# Design review: a minibinder against YaeQ

The target was the YaeQ protein, possibly a single domain of it. The site lay mostly on β-strands and mixed hydrophobic and aromatic side chains with an acidic patch.

Target sequence: MAPNATIFKALLHIADVDRHYYDDHTVTLARHPSETDERMMVRLLAFAFHAHETLLFGRGLSAEAEPALWQKDLTGLIELWIEVGLPDEKALRQACGRAQQVCVYSYGGRAADQWWKENVAALERLKNLTVMNLSPEGSRALAGLAQRNMELHCTIQDGQLLIGDGTNAVQIEMVRWKEAVREK

Starting binder, 69 residues: MSKKEKREEFKFLVKIARELAKKGKVSRFLPFAGKVYVRVNGVWVQLPSVKMSEDALEELEKFVEELKQ

Co-folded model of the target and the binder:
């Protein structure tokens, strides 16, 4: 048994006004010792924005070849590859070659700003890449919601998330730094 | 009321709120935690529950118009 991961469970009530998607998801998150509550909760936020019955969390930091989340079709084709954090350009180029669409949910304030500044010229050439950035206040507020057993209400409207546990609700501000090029 | 029935009622109220916004009867709407709110005269007001019927939009239009009085 790997004694290193802490198991979190979340019931997500999703009301995505932008996608007209309304459903509940019960998910299990394995937080490895090197992962913060902040990163884990950004993974959960990414799940809410892309919620679908076939969307899965990767195995976490111990499986370096896997994304934070991904969605595959029945043939194993990767439809969606989601990174959380500040992945290097090479990792993103490889992900964009492997998946139909790639999304990054970056956070970390000035570190994220510096990462974007250093990589934007190269990343802009990746046609199937979307890059989002969470405000520092937002990612910290998400971390504050972390509990071993969570029941969270998520409303997505105009690309922004309102998330709460019945007692506290916070609006998570995100900026789209890059959009994928539309193919269809 | 079952979980499925509550979800359908919620979806129905979201649809009504969207129509109210399209008609300019409210400036914004916000679905959250199984409830739907609309922005009227600078305040958020919760939409009441209504039967899922053809008359629901008119009933909620009247509700909103009375708030503007």
């Amino acid at each position: 048994m790997a004694p290193n991961a802490t198991i979190f469970k979340a019931l997500l009530h999703i009301a995505d006004v932008d996608r007209h998607y309304y459903d509940d998801h019960t998910v299990t998150l394995a937080r490895h010792p090197s992962e913060t509550d902040e990163r884990m909760m950004v993974r959960l936020l990414a799940f809410a924005f892309h919620a679908h019955e076939t969307l899965l969390f990767g195995r976490g930091l111990s499986a370096e070849a896997e994304p934070a989340l991904w969605q595959k079709d029945l043939t194993g084709l990767i439809e969606l590859w989601i990174e959380v954090g500040l992945p290097d350009e090479k990792a993103l180029r490889q992900a964009c070659g492997r998946a139909q669409q790639v999304c990054v949910y970056s956070y970390g304030g000035r570190a994220a700003d510096q990462w974007w500044k250093e990589n934007v010229a190269a990343l802009e050439r990746l046609k199937n890449l979307t890059v989002m950035n969470l405000s520092p206040e937002g990612s910290r507020a998400l971390a504050g919601l972390a509990q071993r057993n969570m029941e969270l209400h998520c409303t997505i409207q105009d690309g922004q998330l309102l998330i709460g546990d019945g007692t506290n609700a916070v609006q998570i501000e995100m900026v789209r730094w890059k959009e994928a090029v539309r193919e269809k | 009321m079952s979980k499925k029935e509550k979800r359908e009622e919620f979806k129905f109220l979201v649809k009504i709120a969207r129509e109210l916004a399209k008609k300019g009867k409210v400036s914004r709407f916000l679905p959250f935690a199984g409830k739907v709110y609309v922005r009227v005269n600078g305040v958020w007001v919760q939409l009441p529950s209504v039967k899922m019927s053809e008359d629901a939009l008119e009933e909620l239009e009247k509700f909103v118009e009375e708030l503007k009085q």

The binder's first helix lay against target Ala15, Tyr22, Asp23 and Asp24. Its first strand made backbone hydrogen bonds to target Thr155 and Gln157 and set nonpolar side chains on the surrounding surface.

All structures and binding outcomes here came from calculation, with no experiment behind them. Each round applied script-chosen substitutions to the reference, meaning the best design up to that point.

## 1. p.Leu30Phe and p.Pro31Ile

In the binder's first strand, Leu30 rested on target Leu162, while Pro31 touched target Val17 and Thr155 and made a backbone hydrogen bond to the latter. Predicted binding was much weaker with the substitutions, and the starting design remained the reference.

The variant could not be placed reliably. Bulkier side chains may have crowded the strand, though neither change was isolated.

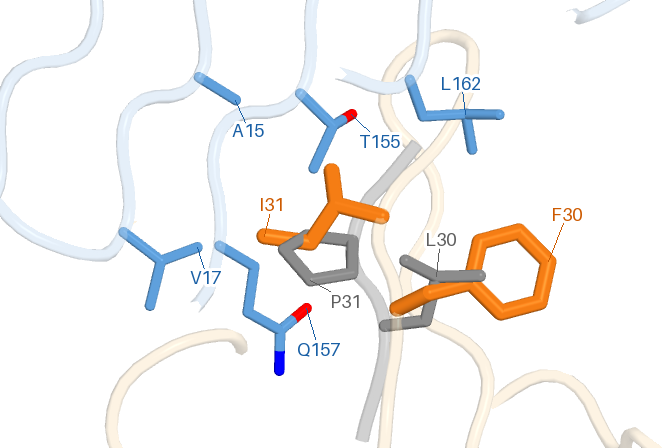
Binder p.Pro31Ile and p.Leu30Phe, with old side chains in gray, new ones in orange, and target residues including Val17, Thr155 and Leu162 in blue. In every panel, a dashed line is a polar contact in that particular model; the discussion ignores those that don't recur across predictions.

## 2. p.Phe10Tyr and p.Phe32Gln

Binder Phe10, in the first helix, lay on target Ala15 and Tyr22. Binder Phe32, in the first strand, sat among target His153, Leu162, Ile163 and Ala169. The pair was predicted to destabilize the complex greatly and was dropped.

No dependable binding geometry emerged. Both changes put polar groups at largely nonpolar contacts, where shedding water would probably be costly.

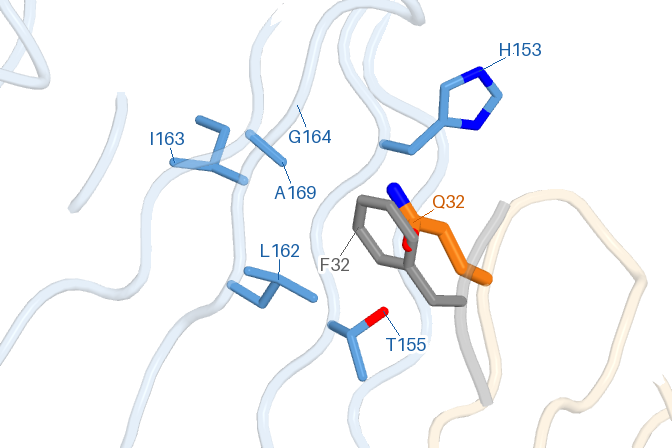
Binder p.Phe32Gln among target His153, Leu162, Ile163 and Ala169.

## 3. p.Lys3Leu and p.Phe10Gln

In the binder's first helix, Lys3 had no lasting target contact, whereas Phe10 touched target Ala15 and Tyr22. The variant was expected to be a weaker binder and was not kept.

Its position on the target was uncertain. Loss of the phenyl ring seemed the likelier cause, although a contribution from Leu3 could not be excluded.

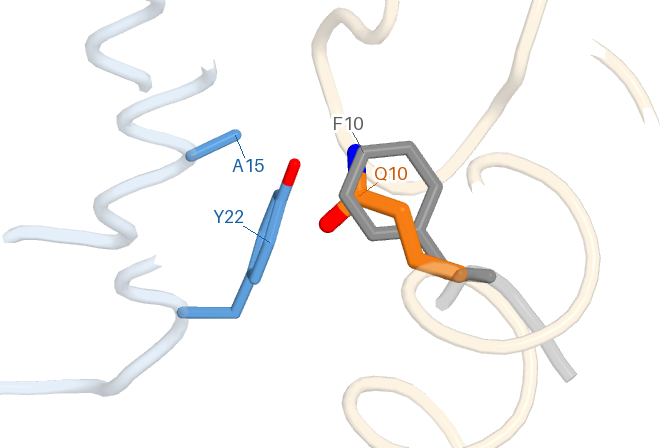
Binder p.Phe10Gln beside target Ala15 and Tyr22.

## 4. p.Lys3Ile and p.Phe10Gly

This round again replaced the binder's noncontacting Lys3, and removed the Phe10 side chain from target Ala15 and Tyr22. Predicted binding was far weaker, so the reference stood.

No reliable complex was obtained. Glycine offers no side chain for packing and tends to loosen helices, and either effect could have mattered.

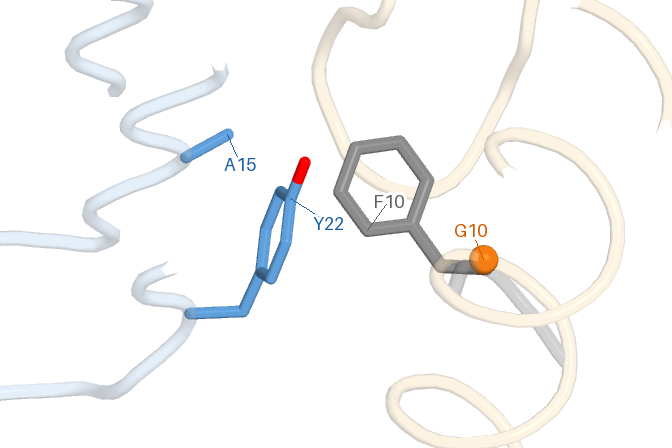
Binder p.Phe10Gly, laid onto the earlier design's pose, near target Ala15 and Tyr22.

## 5. p.Lys15Glu and p.Glu66Lys

These substitutions reversed the charges of binder Lys15 in the first helix and Glu66 in the second, neither of which touched the target consistently. They were predicted to stabilize the complex, and both entered the reference.

Glu15 only grazed target His20, and Lys66 made no persistent contact. A carboxylate may suit the neighborhood of that histidine better than lysine, but such sparse contacts did not establish a cause.

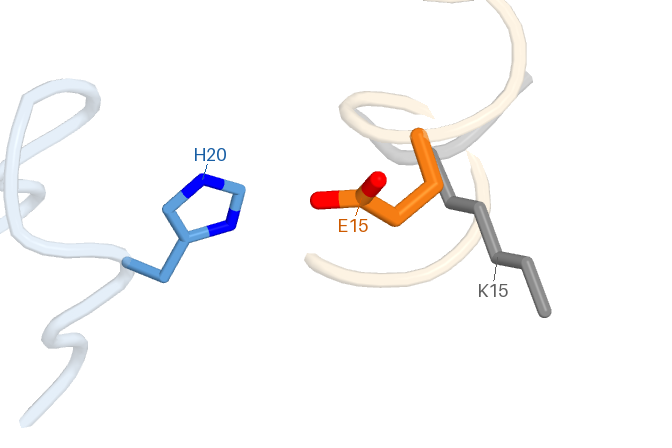
Binder p.Lys15Glu near target His20.

## 6. p.Arg18Lys and p.Ala33Met

In the new reference, Arg18 of the binder's first helix lay against target His20 and hydrogen-bonded to it. Binder Ala33, in a loop, touched target His153. The variant was expected to be a much weaker binder and was discarded.

Lys18 lost His20 and merely brushed target Val17, while Met33 kept His153 and reached target Gly166. Losing arginine's flat, hydrogen-bonding guanidinium group may have outweighed the added contact, or methionine may itself have fitted poorly.

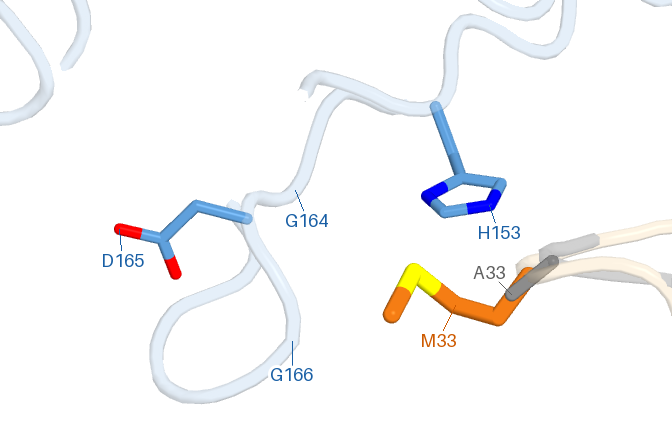
Binder p.Ala33Met with target His153, Gly164, Asp165 and Gly166.

## 7. p.Arg7Asn and p.Phe29Ile

Arg7, in the binder's first helix, formed salt bridges with target Asp23 and Asp24. Phe29, in its first strand, covered target Val17 and made a backbone hydrogen bond to target Gln157. Predicted binding was much weaker, and neither substitution was retained.

The new contacts could not be assigned with confidence. Short, neutral asparagine cannot form salt bridges, and isoleucine lacks a broad ring face, so both changes were plausible causes.

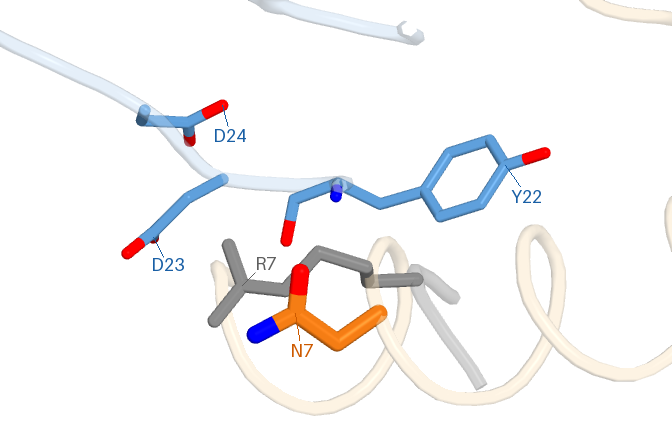
Binder p.Arg7Asn, laid onto the earlier design's pose, with target Tyr22, Asp23 and Asp24.

## 8. p.Phe10Val and p.Lys11Tyr

Binder helix neighbors Phe10 and Lys11 both leaned on target Tyr22, with Phe10 also meeting target Ala15. Replacing them was predicted to destabilize the complex severely, leaving the reference unchanged.

The variant had no well-defined placement. Valine is short and poorly suited to helices, which may have disrupted packing around Tyr22, but its effect was not separated from that of Tyr11.

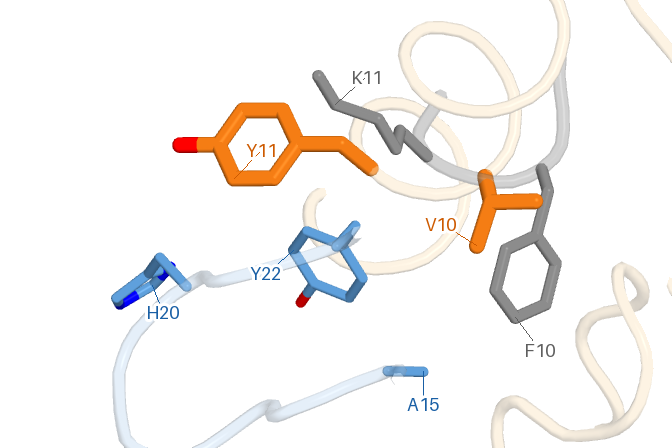
Binder p.Lys11Tyr and p.Phe10Val near target Ala15, His20 and Tyr22.

## 9. p.Lys11Phe and p.Glu15Lys

Binder Lys11 lay along target Tyr22, and binder Glu15, here returned to lysine, lightly touched target His20. The result was expected to be a weaker binder and was set aside.

Phe11 still met Tyr22, but Lys15 had no regular partner. Elsewhere, binder Arg28 gained a salt bridge to target Asp158, and target Ala15 exchanged its contact with binder Phe10 for one with Pro31. The reversion or this shift in packing may have been responsible.

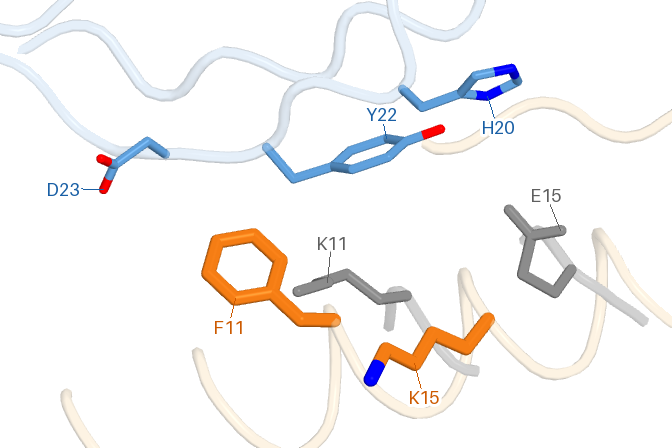
Binder p.Lys11Phe and p.Glu15Lys with target His20, Tyr22 and Asp23.

## 10. p.Phe32Ile

This single substitution replaced the binder ring nestled among target His153, Leu162, Ile163 and Ala169. Predicted binding was far weaker, and Phe32 stayed.

No trustworthy pose was found. Hydrophobicity alone appeared insufficient here, perhaps because a short, branched side chain could not span the patch as a ring did.

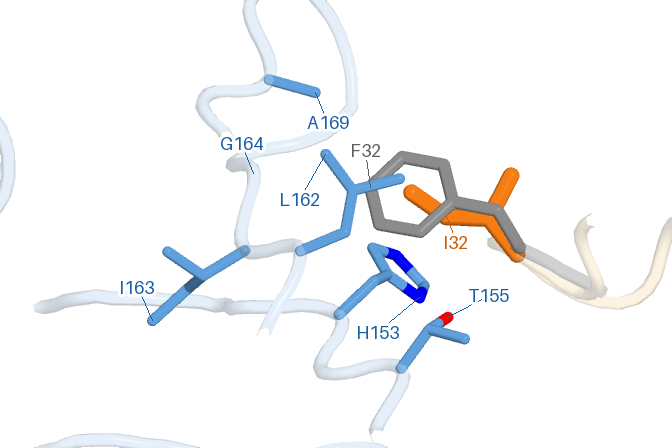
Binder p.Phe32Ile among target His153, Leu162, Ile163 and Ala169.

## 11. p.Phe29Asn

Binder Phe29 contacted target Val17 and hydrogen-bonded through the backbone to target Gln157. Asparagine was predicted to destabilize the complex greatly and was not adopted.

The bound arrangement was unresolved. Asparagine could in principle make the same backbone bond, so the loss of nonpolar cover over Val17 was the likelier explanation.

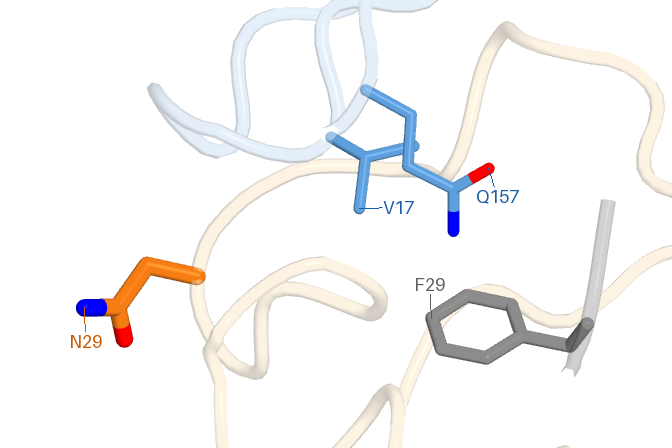
Binder p.Phe29Asn, laid onto the earlier design's pose, beside target Val17 and Gln157.

## 12. p.Pro31Leu

Binder Pro31 sat against target Val17 and Thr155, with a backbone hydrogen bond to Thr155. The leucine variant was expected to be a much weaker binder, so proline remained.

As in round 1, the variant could not be positioned reliably. Proline's compact ring and restricted backbone may have shaped the strand in a way that larger aliphatic residues could not.

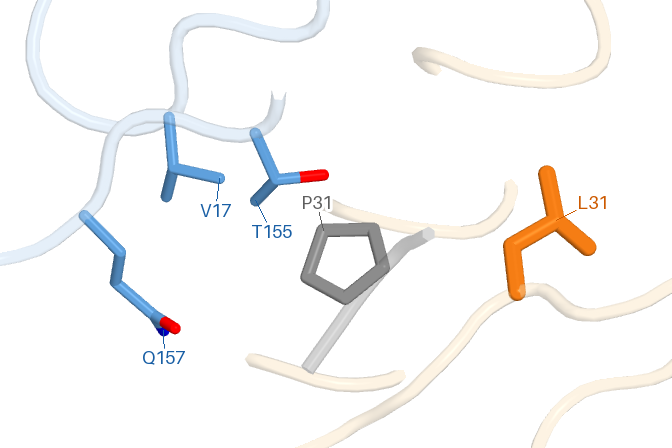
Binder p.Pro31Leu, laid onto the earlier design's pose, with target Val17, Thr155 and Gln157.

## 13. p.Lys11Tyr

Binder Lys11, which rested on target Tyr22, was now changed alone. Predicted binding was weaker, and the reference kept lysine.

Tyr11 preserved the packing and added a hydrogen bond to the backbone of Tyr22, so the contacts did not explain the result. Lysine's flexibility, or its charge near the target's acidic patch, may have suited this position better than either aromatic residue tried.

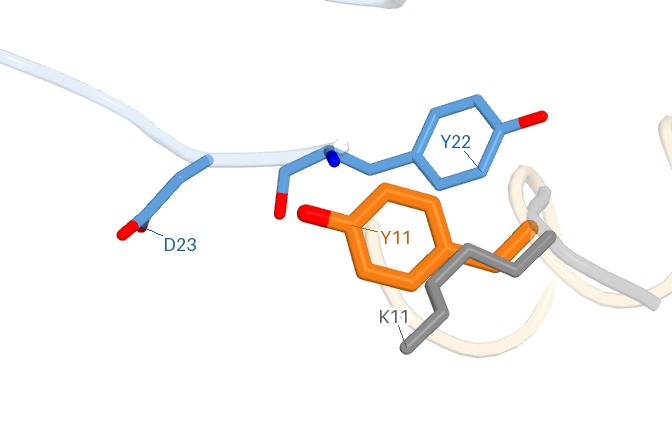
Binder p.Lys11Tyr beside target Tyr22 and Asp23.

## 14. p.Glu15Ala and p.Phe29Met

Binder Glu15 skimmed target His20, while binder Phe29 engaged target Val17 and Gln157. Together the substitutions were predicted to destabilize the complex markedly, and both were dropped.

No convincing interface emerged. Like the isoleucine and asparagine results, this suggested a preference for a ring at position 29, although removing the glutamate may also have contributed.

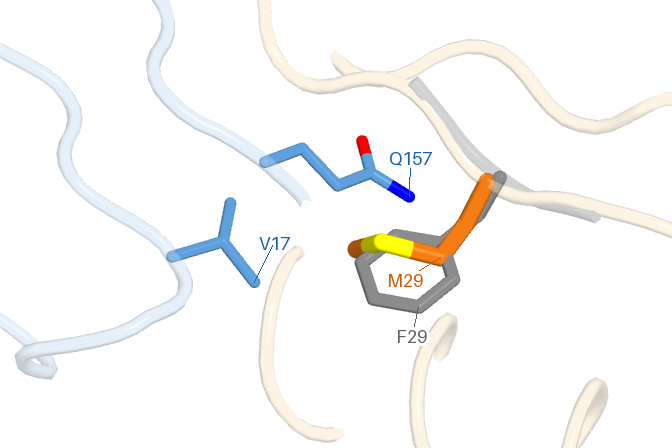
Binder p.Phe29Met near target Val17 and Gln157.

## 15. p.Phe32Trp

This substitution enlarged the binder ring that touched target His153, Leu162, Ile163 and Ala169. Predicted binding was stronger, and the variant became the reference.

Trp32 kept those partners and also reached target Gly164. Its broad indole probably covered the patch more fully, consistent with the poor predictions for the smaller, nonaromatic isoleucine and glutamine.

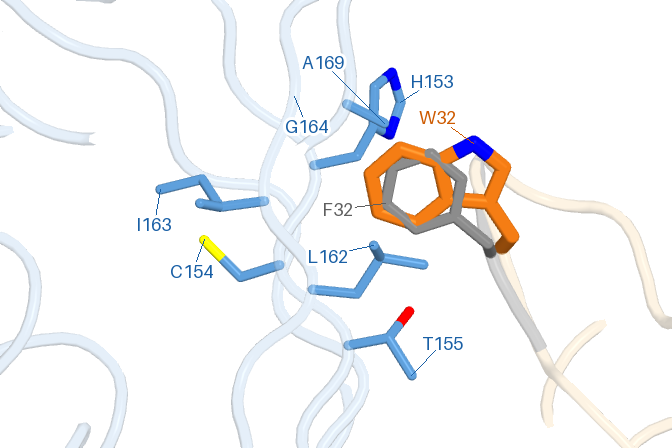
Binder p.Phe32Trp among target His153, Leu162, Ile163, Gly164 and Ala169.

## 16. p.Val14Ala and p.Val45Thr

Val14, in the binder's first helix, touched target Tyr22, while Val45, in its third strand, had no sustained target contact. The variant was expected to be a stronger binder, and both substitutions were kept.

Ala14 still met Tyr22, and Thr45 gained no target partner. Binder Glu15 now packed against target His20 and hydrogen-bonded to Tyr22. Small, helix-favoring alanine may have let the helix settle closer, but its effect was not separated from that of Thr45.

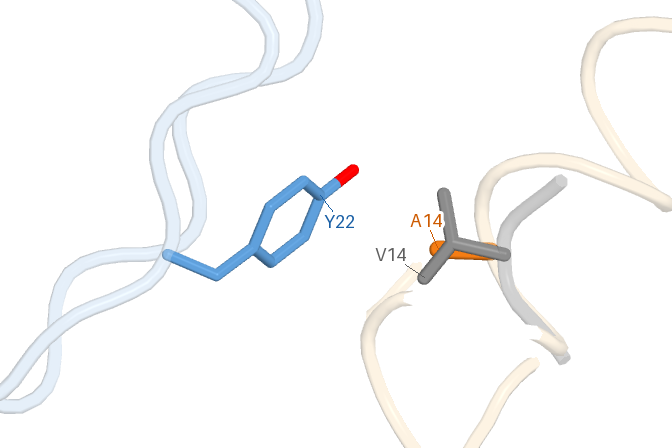
Binder p.Val14Ala beside target Tyr22.

## The best design

The design from round 16 was the best overall: MSKKEKREEFKFLAEIARELAKKGKVSRFLPWAGKVYVRVNGVWTQLPSVKMSEDALEELEKFVEKLKQ

It carried p.Val14Ala, p.Lys15Glu, p.Phe32Trp, p.Val45Thr and p.Glu66Lys. Its predicted binding was far stronger than that of the starting design, and its interface was modelled with confidence.

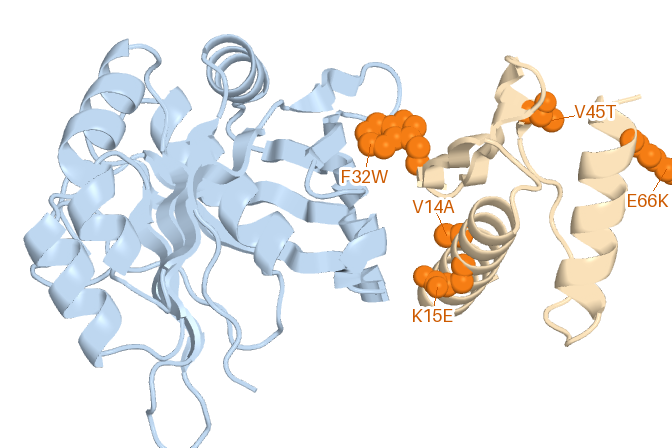
The whole final complex, with the target in pale blue, the binder in pale orange, and side chains that differ from the start as orange spheres.

## What the predictions favored

On the binder's first strand, the predictions favored a large aromatic residue at position 32, with tryptophan the best tried against the target patch around His153 and Leu162. They also favored Phe29 and Pro31 over target Val17, with backbone hydrogen bonds to target Gln157 and Thr155. Binder Leu30 and Ala33 completed this surface but were never varied alone.

On the first helix, they favored Phe10, Lys11 and a small residue at position 14 around target Tyr22. Binder Arg7 supplied positive charge to target Asp23 and Asp24, while binder Glu15 and Arg18 hydrogen-bonded to target His20. Except for Lys11, these helix preferences rested on paired substitutions and were less certain.

The predictions argued against nonaromatic residues at binder positions 10, 29 and 32, larger aliphatic residues at 31, and aromatic residues at 11. More tentatively, they disfavored giving up the arginines at 7 and 18.